Target, the PTS glucose transporter subunit IIA from Bacillota: MFDFLKKKKEEKAPVDNGVLYPAAEGRLLNIEDVPDEVFSKKMMGDGYAVEPSANTFYSPCDGKVSLIPETLHAVGITADTGAEVLIHIGMDTVNLKGEGFTAKVKEGDVVKAGDPLVEADLDAIRDKVPSTITPVIITNIDEYDIVSLDLEGDRSTPCLQYKKK

Starting design, a 66-residue minibinder: MEELVKFLSSLPRSEAAKILFDMVKKNSMEDYTDEEMEEIFLRVFPSKDGSTQLFLFRLLLRRRRR

Here is the predicted structure of the unmutated complex.
Amino acid sequence: MFDFLKKKKEEKAPVDNGVLYPAAEGRLLNIEDVPDEVFSKKMMGDGYAVEPSANTFYSPCDGKVSLIPETLHAVGITADTGAEVLIHIGMDTVNLKGEGFTAKVKEGDVVKAGDPLVEADLDAIRDKVPSTITPVIITNIDEYDIVSLDLEGDRSTPCLQYKKK
Amino acid sequence: MEELVKFLSSLPRSEAAKILFDMVKKNSMEDYTDEEMEEIFLRVFPSKDGSTQLFLFRLLLRRRRR
């Protein structure tokens, strides 16, 4: 007898809109400014990036962890909206083979925006890679439109808004 | 395979990368296996051992099959 409660939930994320929060403390930047052409030319999708100033990387959205490689340098989240979000920590960080990274989640975990995903010891890794700039992208971007980007806020406010096409 | 590698190697690197990534994203790999697509990538970009781009290319190959 809770069909009316299901009905409220069954308005089926009545917002096809989604948001991404900043995935780390730091400077937000346009994806075009990432120092790797696969990201900056949007070959993997569209989004934003952060130049981190602190070691913790957080989920940008509510969803489920769909990918966490053994090297821990990236995390994939399937957002509740269906967006496939990739957080890729730094450039060439796959070569660190997990050194300097600590997982806070595992594949299959349900997360909310702001939940910690990975700790990266930036002091330990900064001199070993060309950049710590961290793209945060929607990889199935063909299904969505990015409606706004706010590069001036902090982690408490969304930096990216999108909607289903 | 030899003709595709020769063609891609004649292009600017960003254009070649975009073509390879698009082939995987759009499932237009012309019956190449994942292993063959990785081989093509490595022959076109031989200096990128362990690079971000190779990781991302492999990621696309695996996710495409789902």

The site on the target was a largely nonpolar patch made of Val38, Phe39, Met43, Met44, Leu67, Pro69, Ala74 and Leu86, together with His73 and His88. Polar residues such as Asp36, Glu37, Lys41, Asp92 and Asn95 bordered it. The binder laid helix 4 across this patch and helix 2 against the Met43 loop. All structures and binding outcomes here came from prediction, and none was measured.

The first mutant combined Lys18Arg and Phe21Ser in helix 2. Lys18 had rested on target Met43, and Phe21 on target Val38, Met43 and Met44. It scored far below the parent sequence, with no reliable placement on the target. Serine probably left bare the nonpolar surface that the ring had covered, though the two mutations could not be separated.

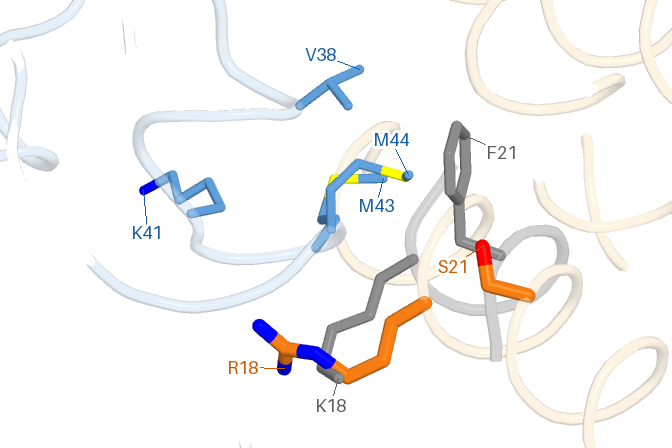
Phe21Ser and Lys18Arg near target Val38, Lys41, Met43 and Met44, with old side chains gray, new ones orange and target residues blue. Throughout, dashed lines are the polar contacts of just the one model drawn; only those that persist from model to model count as bonds in the text.

Phe55Tyr and Leu56Phe changed the middle of helix 4, where Phe55 lay against target Pro69, His73, Ala74 and His88, and Leu56 against target Val38, Phe39 and Met44. This was a much poorer predicted binder, and its docking was uncertain. A buried hydroxyl at 55 or an ill-fitting ring at 56 might have been responsible.

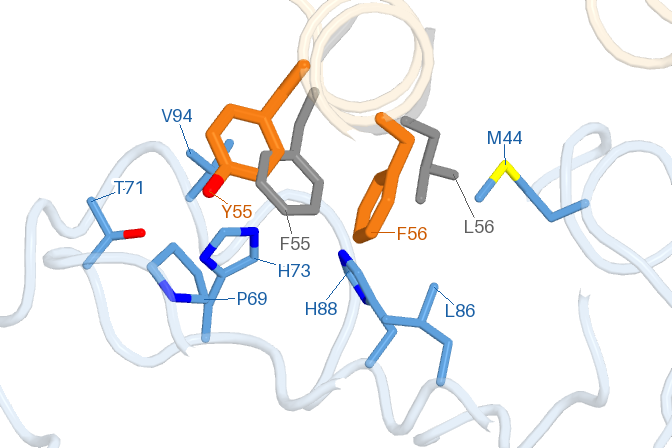
Leu56Phe and Phe55Tyr with target Met44, Pro69, His73, Leu86, His88 and Val94.

Phe55Leu removed the ring beside the target's histidines, while Arg63Glu replaced a side chain that made a salt bridge to target Glu84 and a hydrogen bond to target Thr139. The pair scored well below the parent sequence and gave no trustworthy complex. Leucine presumably covered less surface, and glutamate would have brought like charge toward Glu84.

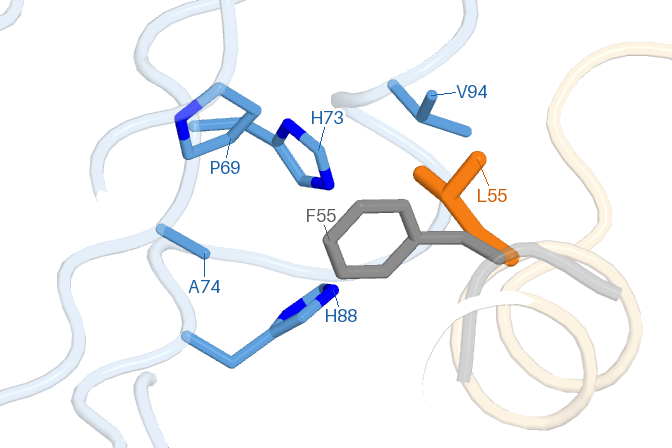
Phe55Leu, laid onto the earlier design's pose, with target Pro69, His73, Ala74, His88 and Val94.

Next came Ser51Ala and Thr52Asp. Ser51 had only grazed target Asp92, Val94 and Asn95, whereas Thr52 sat against target Phe39 and His88 and hydrogen-bonded to both the side chain and backbone of Asp92. The mutant scored about level with the parent sequence, which was retained. Ala51 stayed peripheral. Asp52 met His88 and bonded to the target backbone at Asp92, Thr93 and Val94, perhaps offsetting its repulsion from the Asp92 carboxylate.

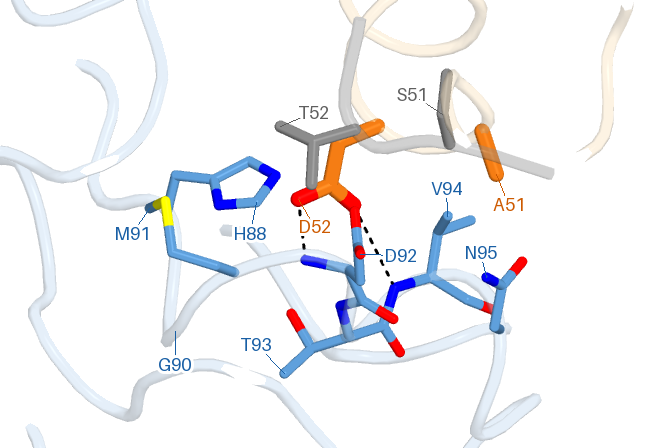
Thr52Asp and Ser51Ala beside target His88, Asp92, Thr93, Val94 and Asn95.

Lys25Tyr altered a hydrogen-bond donor to the backbone of target Met43, and Phe55Ser took away the ring on target Pro69 and the histidines. A far poorer predicted binder resulted, without a dependable binding mode. The gap left by serine was a plausible cause, although the tyrosine may have contributed.

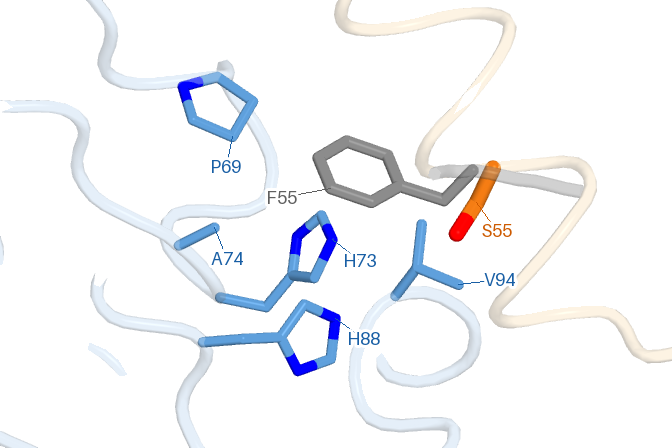
Phe55Ser with target Pro69, His73, Ala74, His88 and Val94.

Ala17Pro and Phe21His changed two helix 2 residues that touched target Met43, the latter also covering Val38 and Met44. The mutant fell far below the parent sequence and could not be placed with confidence. Proline tends to disrupt a helix, and histidine is a more polar partner for methionines, so either could have done the damage.

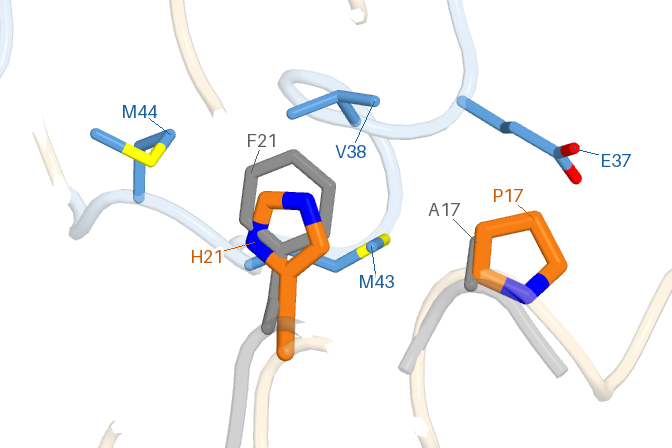
Phe21His and Ala17Pro near target Glu37, Val38, Met43 and Met44.

In the mutant carrying Gln53Met and Phe55Gln, the old residues had contacted target Val38 and the Pro69–histidine surface, respectively. It was a poorer predicted binder. Met53 kept the Val38 contact, but Gln55 leaned on target Val94 alone and the binder shifted. Binder Arg62 reached target Leu67, while Thr52 lost its bond to the target's Asp92 backbone and Leu59 left target Leu86. The ring had probably helped hold helix 4 in register.

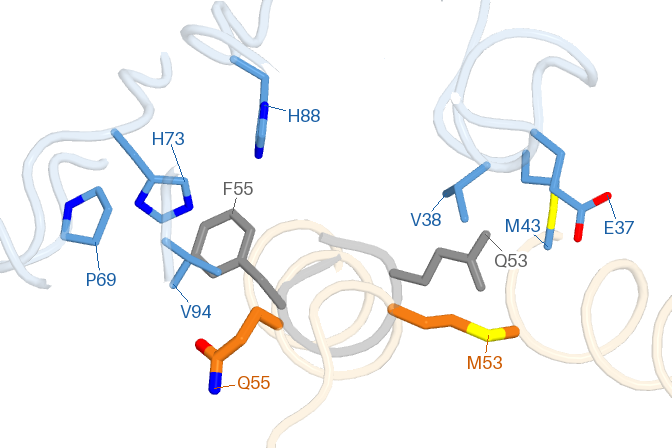
Phe55Gln and Gln53Met with target Val38, Pro69, His73, His88 and Val94.

Phe21Ile was paired with Arg63Tyr, exchanging the ring on target Val38 and the methionines along with the partner of target Glu84 and Thr139. This scored far below the parent sequence, and no convincing complex emerged. Isoleucine is nonpolar, but its short, branched shape may have been unable to span the same surface.

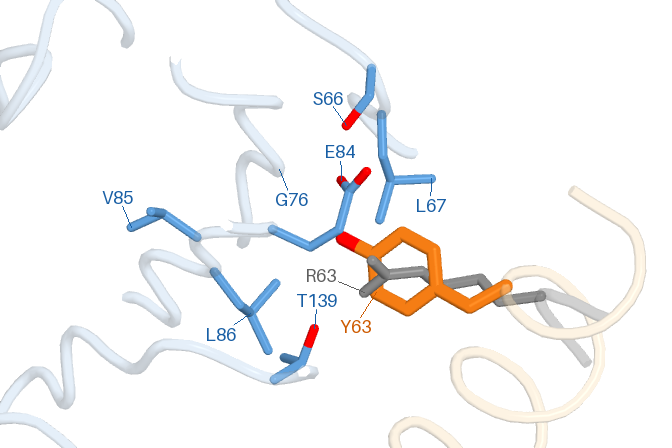
Arg63Tyr near target Leu67, Glu84, Leu86 and Thr139.

Arg63Tyr then appeared with Ala17Asp, at a position that had touched target Met43. The mutant scored below the parent sequence. Asp17 still met Met43, an awkward neighbor for a charge, and Tyr63 rested on target Thr139 with no salt bridge. Since this complex held together, Phe21Ile was the likelier source of the previous collapse.

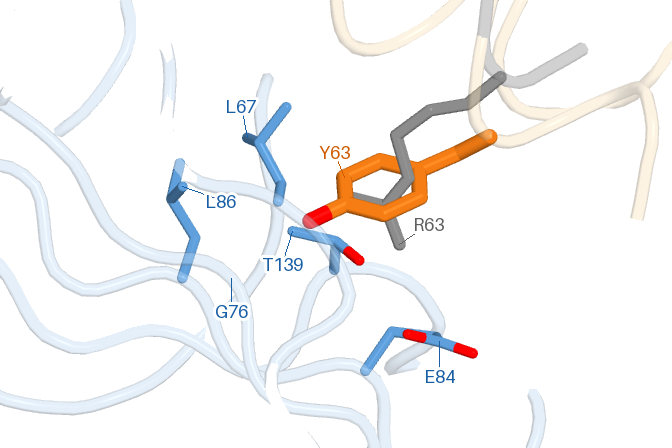
Arg63Tyr with target Leu67, Gly76, Glu84, Leu86 and Thr139.

Lys25Asn shortened the side chain bonded to the backbone of target Met43, and Ser51Tyr enlarged a loop residue that brushed target Asp92, Val94 and Asn95. Together they made a poorer predicted binder. Asn25 kept the bond, but the binder docked differently, with Tyr51 hydrogen-bonding to target Glu37 and lying against Val38 and Met43. The large ring may have favored this alternative arrangement.

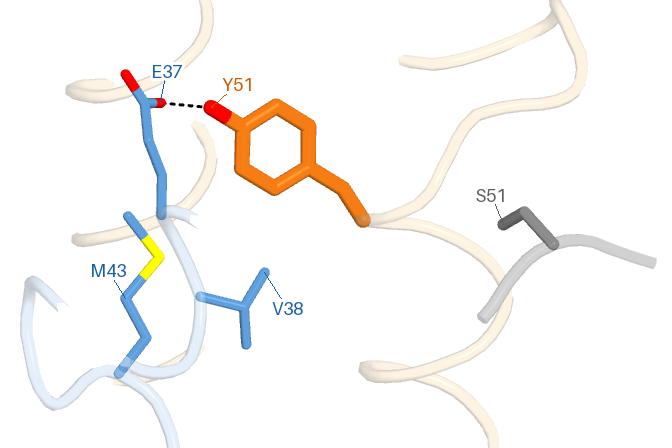
Ser51Tyr near target Glu37, Val38 and Met43, with the old binder laid onto the new pose.

Asp49Ser and Leu56Val followed. Asp49 had scarcely reached target Asn95, while Leu56 nestled among target Val38, Phe39 and Met44. The mutant scored far below the parent sequence. Ser49 made no lasting contact and Val56 kept all three partners, so the contacts did not explain a drop this large. Valine's shorter reach and weaker helix preference were possible causes.

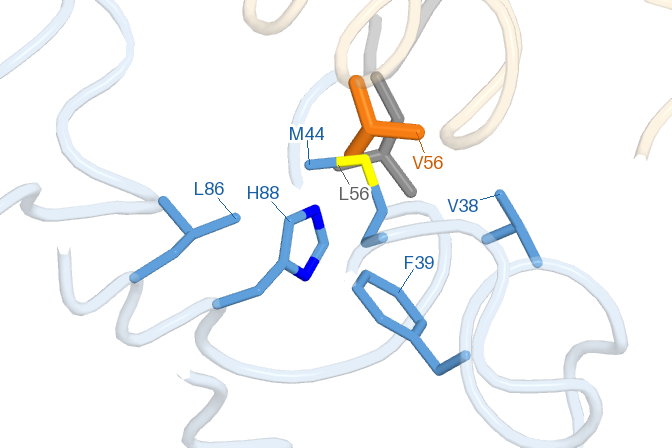
Leu56Val among target Val38, Phe39, Met44, Leu86 and His88.

Lys18Arg and Phe21His revisited two residues lying over target Met43. The result was a far poorer predicted binder with no well-defined position. Every mutant lacking Phe21 had now behaved this way, which suggested a need for its nonpolar ring, although it was never changed alone.

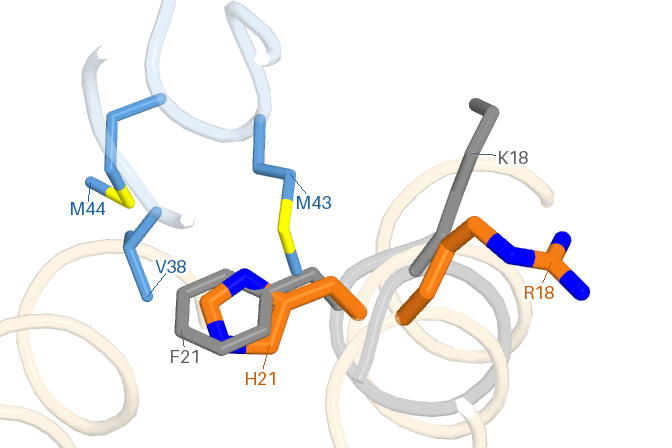
Phe21His and Lys18Arg with target Val38, Met43 and Met44.

Ser28Met changed a loop residue with no stable target contact, and Phe55Trp changed the ring on target Pro69, His73, Ala74 and His88. This mutant scored above the parent sequence and took its place. Trp55 kept those partners and extended to target Leu67 and Val94, while binder Gln53 gained a hydrogen bond to target Asp36. Met28 stayed clear of the target, so broader coverage by the indole was the likely, though unisolated, explanation.

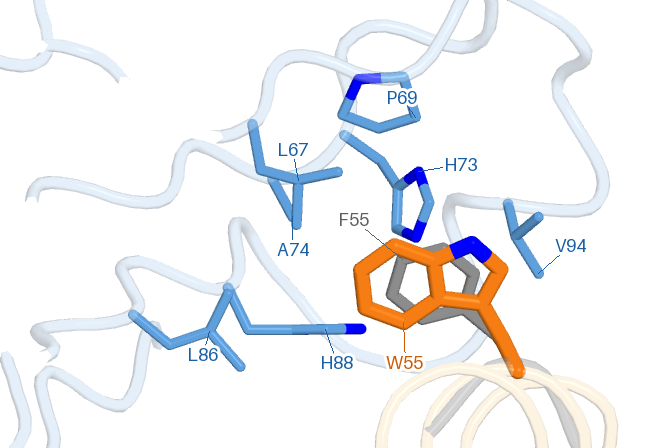
Phe55Trp with target Leu67, Pro69, His73, Ala74, His88 and Val94.

On that background came Ser14Val and Arg63Met. Ser14, originally hydrogen-bonded to target Lys41, now only skimmed it, Glu37 and Met43, and Arg63 had just a glancing contact with target Ser66 and Glu84. The mutant was a better predicted binder and became the parent sequence. Val14 settled against Glu37, Met63 lightly touched target Thr139, and binder Gln53 added a hydrogen bond to Glu37. With their polar bonds already gone, the old residues may have had little to offer, but neither mutation could be credited alone.

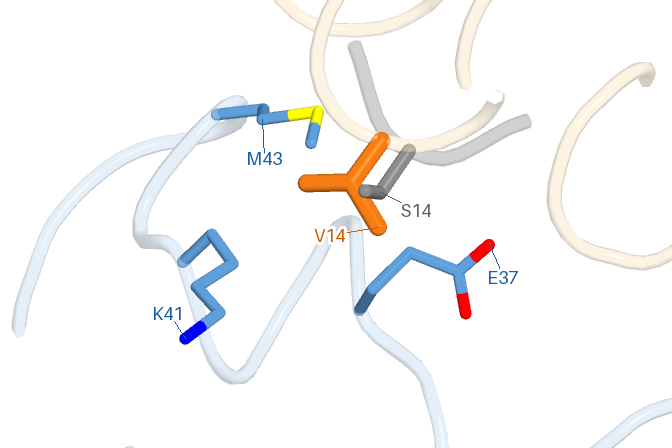
Ser14Val near target Glu37, Lys41 and Met43.

Asn27Lys and Arg64Ala involved residues that made no sustained contact with the target. Predicted binding was essentially unchanged, and the parent sequence stayed. The new residues also remained off the interface. Binder Val14 moved from target Glu37 to Lys41 and Gln53 lost its Glu37 bond, suggesting that these edge contacts mattered little.

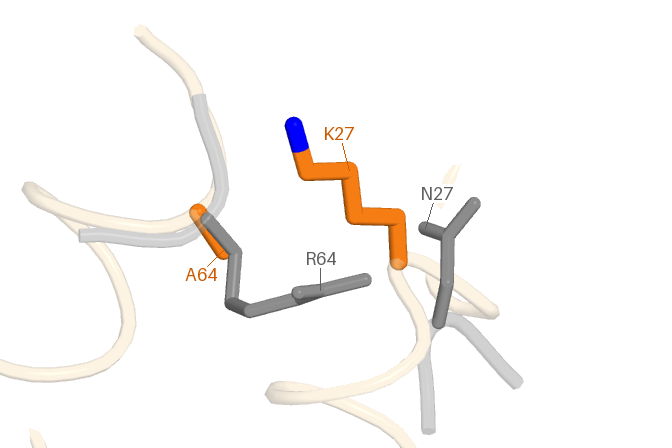
Asn27Lys and Arg64Ala, with no target residue near enough to draw.

Thr52Ala removed the hydroxyl from the residue bonded to target Asp92, and Leu59Met altered the one resting on target Leu67 and Leu86. The pair scored below the parent sequence. Ala52 merely leaned on Asp92, Met59 kept only Leu67, and binder Gly50 and Gln53 lost their bonds to target Asn95 and Asp36. New contacts from binder Lys25 and Lys26 to target Lys42 and Asp142 apparently could not compensate. Given the tolerance for aspartate, position 52 seemed to need a polar side chain.

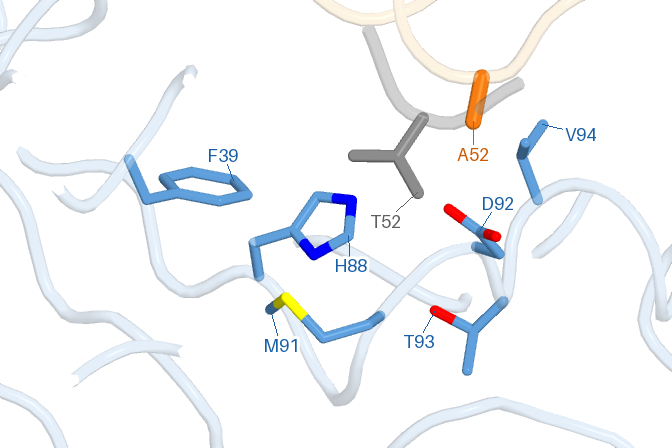
Thr52Ala with target Phe39, His88, Met91, Asp92, Thr93 and Val94.

Asn27Lys, away from the interface, was then combined with Gly50Thr, where the glycine backbone had hydrogen-bonded to target Asn95. This was a poorer predicted binder. Thr50 made no steady contact, the binder shifted, and its Thr52 lost target His88 and a backbone bond to Asp92. Because Lys27 had been tolerated earlier, threonine was the likelier cause, perhaps by denying the loop a conformation open to glycine.

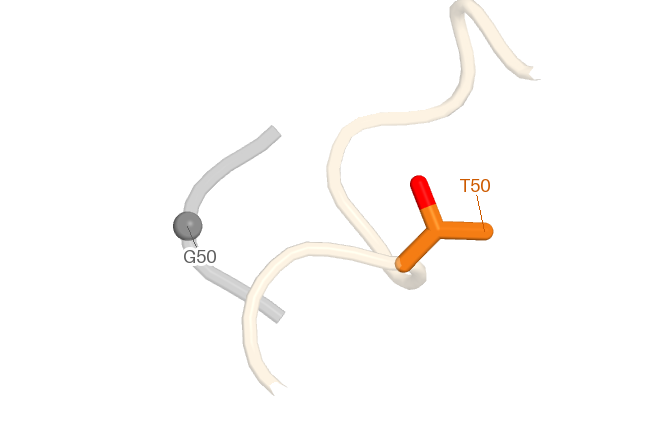
Gly50Thr, with the old binder laid onto the new pose and no target residue near enough to draw.

Gln53Ser and Met63Leu changed a residue that hydrogen-bonded to target Asp36 and Glu37 and lay against Val38, and another that just brushed target Thr139. The mutant scored below the parent sequence. Ser53 only grazed Val38, Leu63 touched Thr139 as faintly as before, and binder Thr52 slipped off target His88. Serine was probably too short to reach the acidic residues.

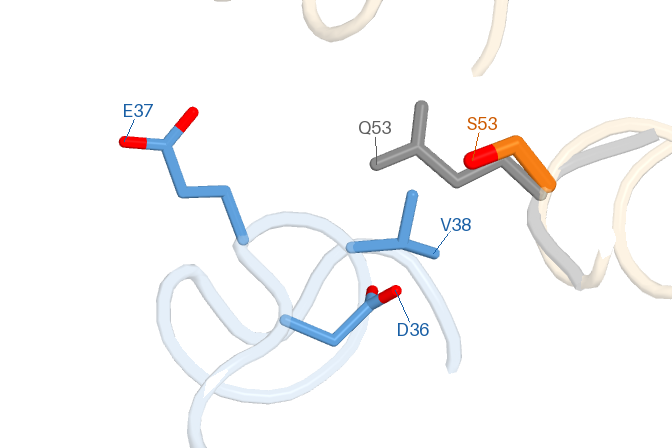
Gln53Ser with target Asp36, Glu37 and Val38.

The best design overall carried Ser14Val, Ser28Met, Phe55Trp and Arg63Met. It was a far better predicted binder than the starting design, with a confidently modelled interface.

Final design: MEELVKFLSSLPRVEAAKILFDMVKKNMMEDYTDEEMEEIFLRVFPSKDGSTQLWLFRLLLRMRRR

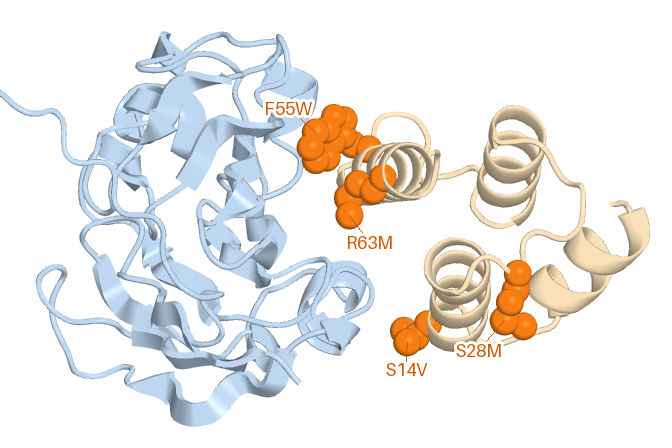
The final complex, with the target pale blue, the binder pale orange and side chains that differ from the start as orange spheres.

With every mutation tested in a pair, the lessons for single positions remained inferences. The predictions favored an interface built on two aromatic binder residues: phenylalanine at 21, over target Val38, Met43 and Met44, and tryptophan at 55, over target Pro69, Ala74, Val94 and the histidines. Binder leucines at 56 and 59 filled the nonpolar surface alongside, as did the untested Leu60. Around this core, the predictions favored glycine at 50, a short hydrogen-bonding residue at 52 for the target's Asp92 region, and glutamine at 53 to reach target Asp36 and Glu37. Valine at 14 and methionine at 63 suited the edges, and the salt bridge to target Glu84 appeared dispensable.

The changes to avoid, on these predictions, were smaller or more polar residues at binder positions 21 and 55, valine or phenylalanine at 56, proline or aspartate at 17, a bulky ring at 51, and side chains at 52 and 53 too short to make their hydrogen bonds.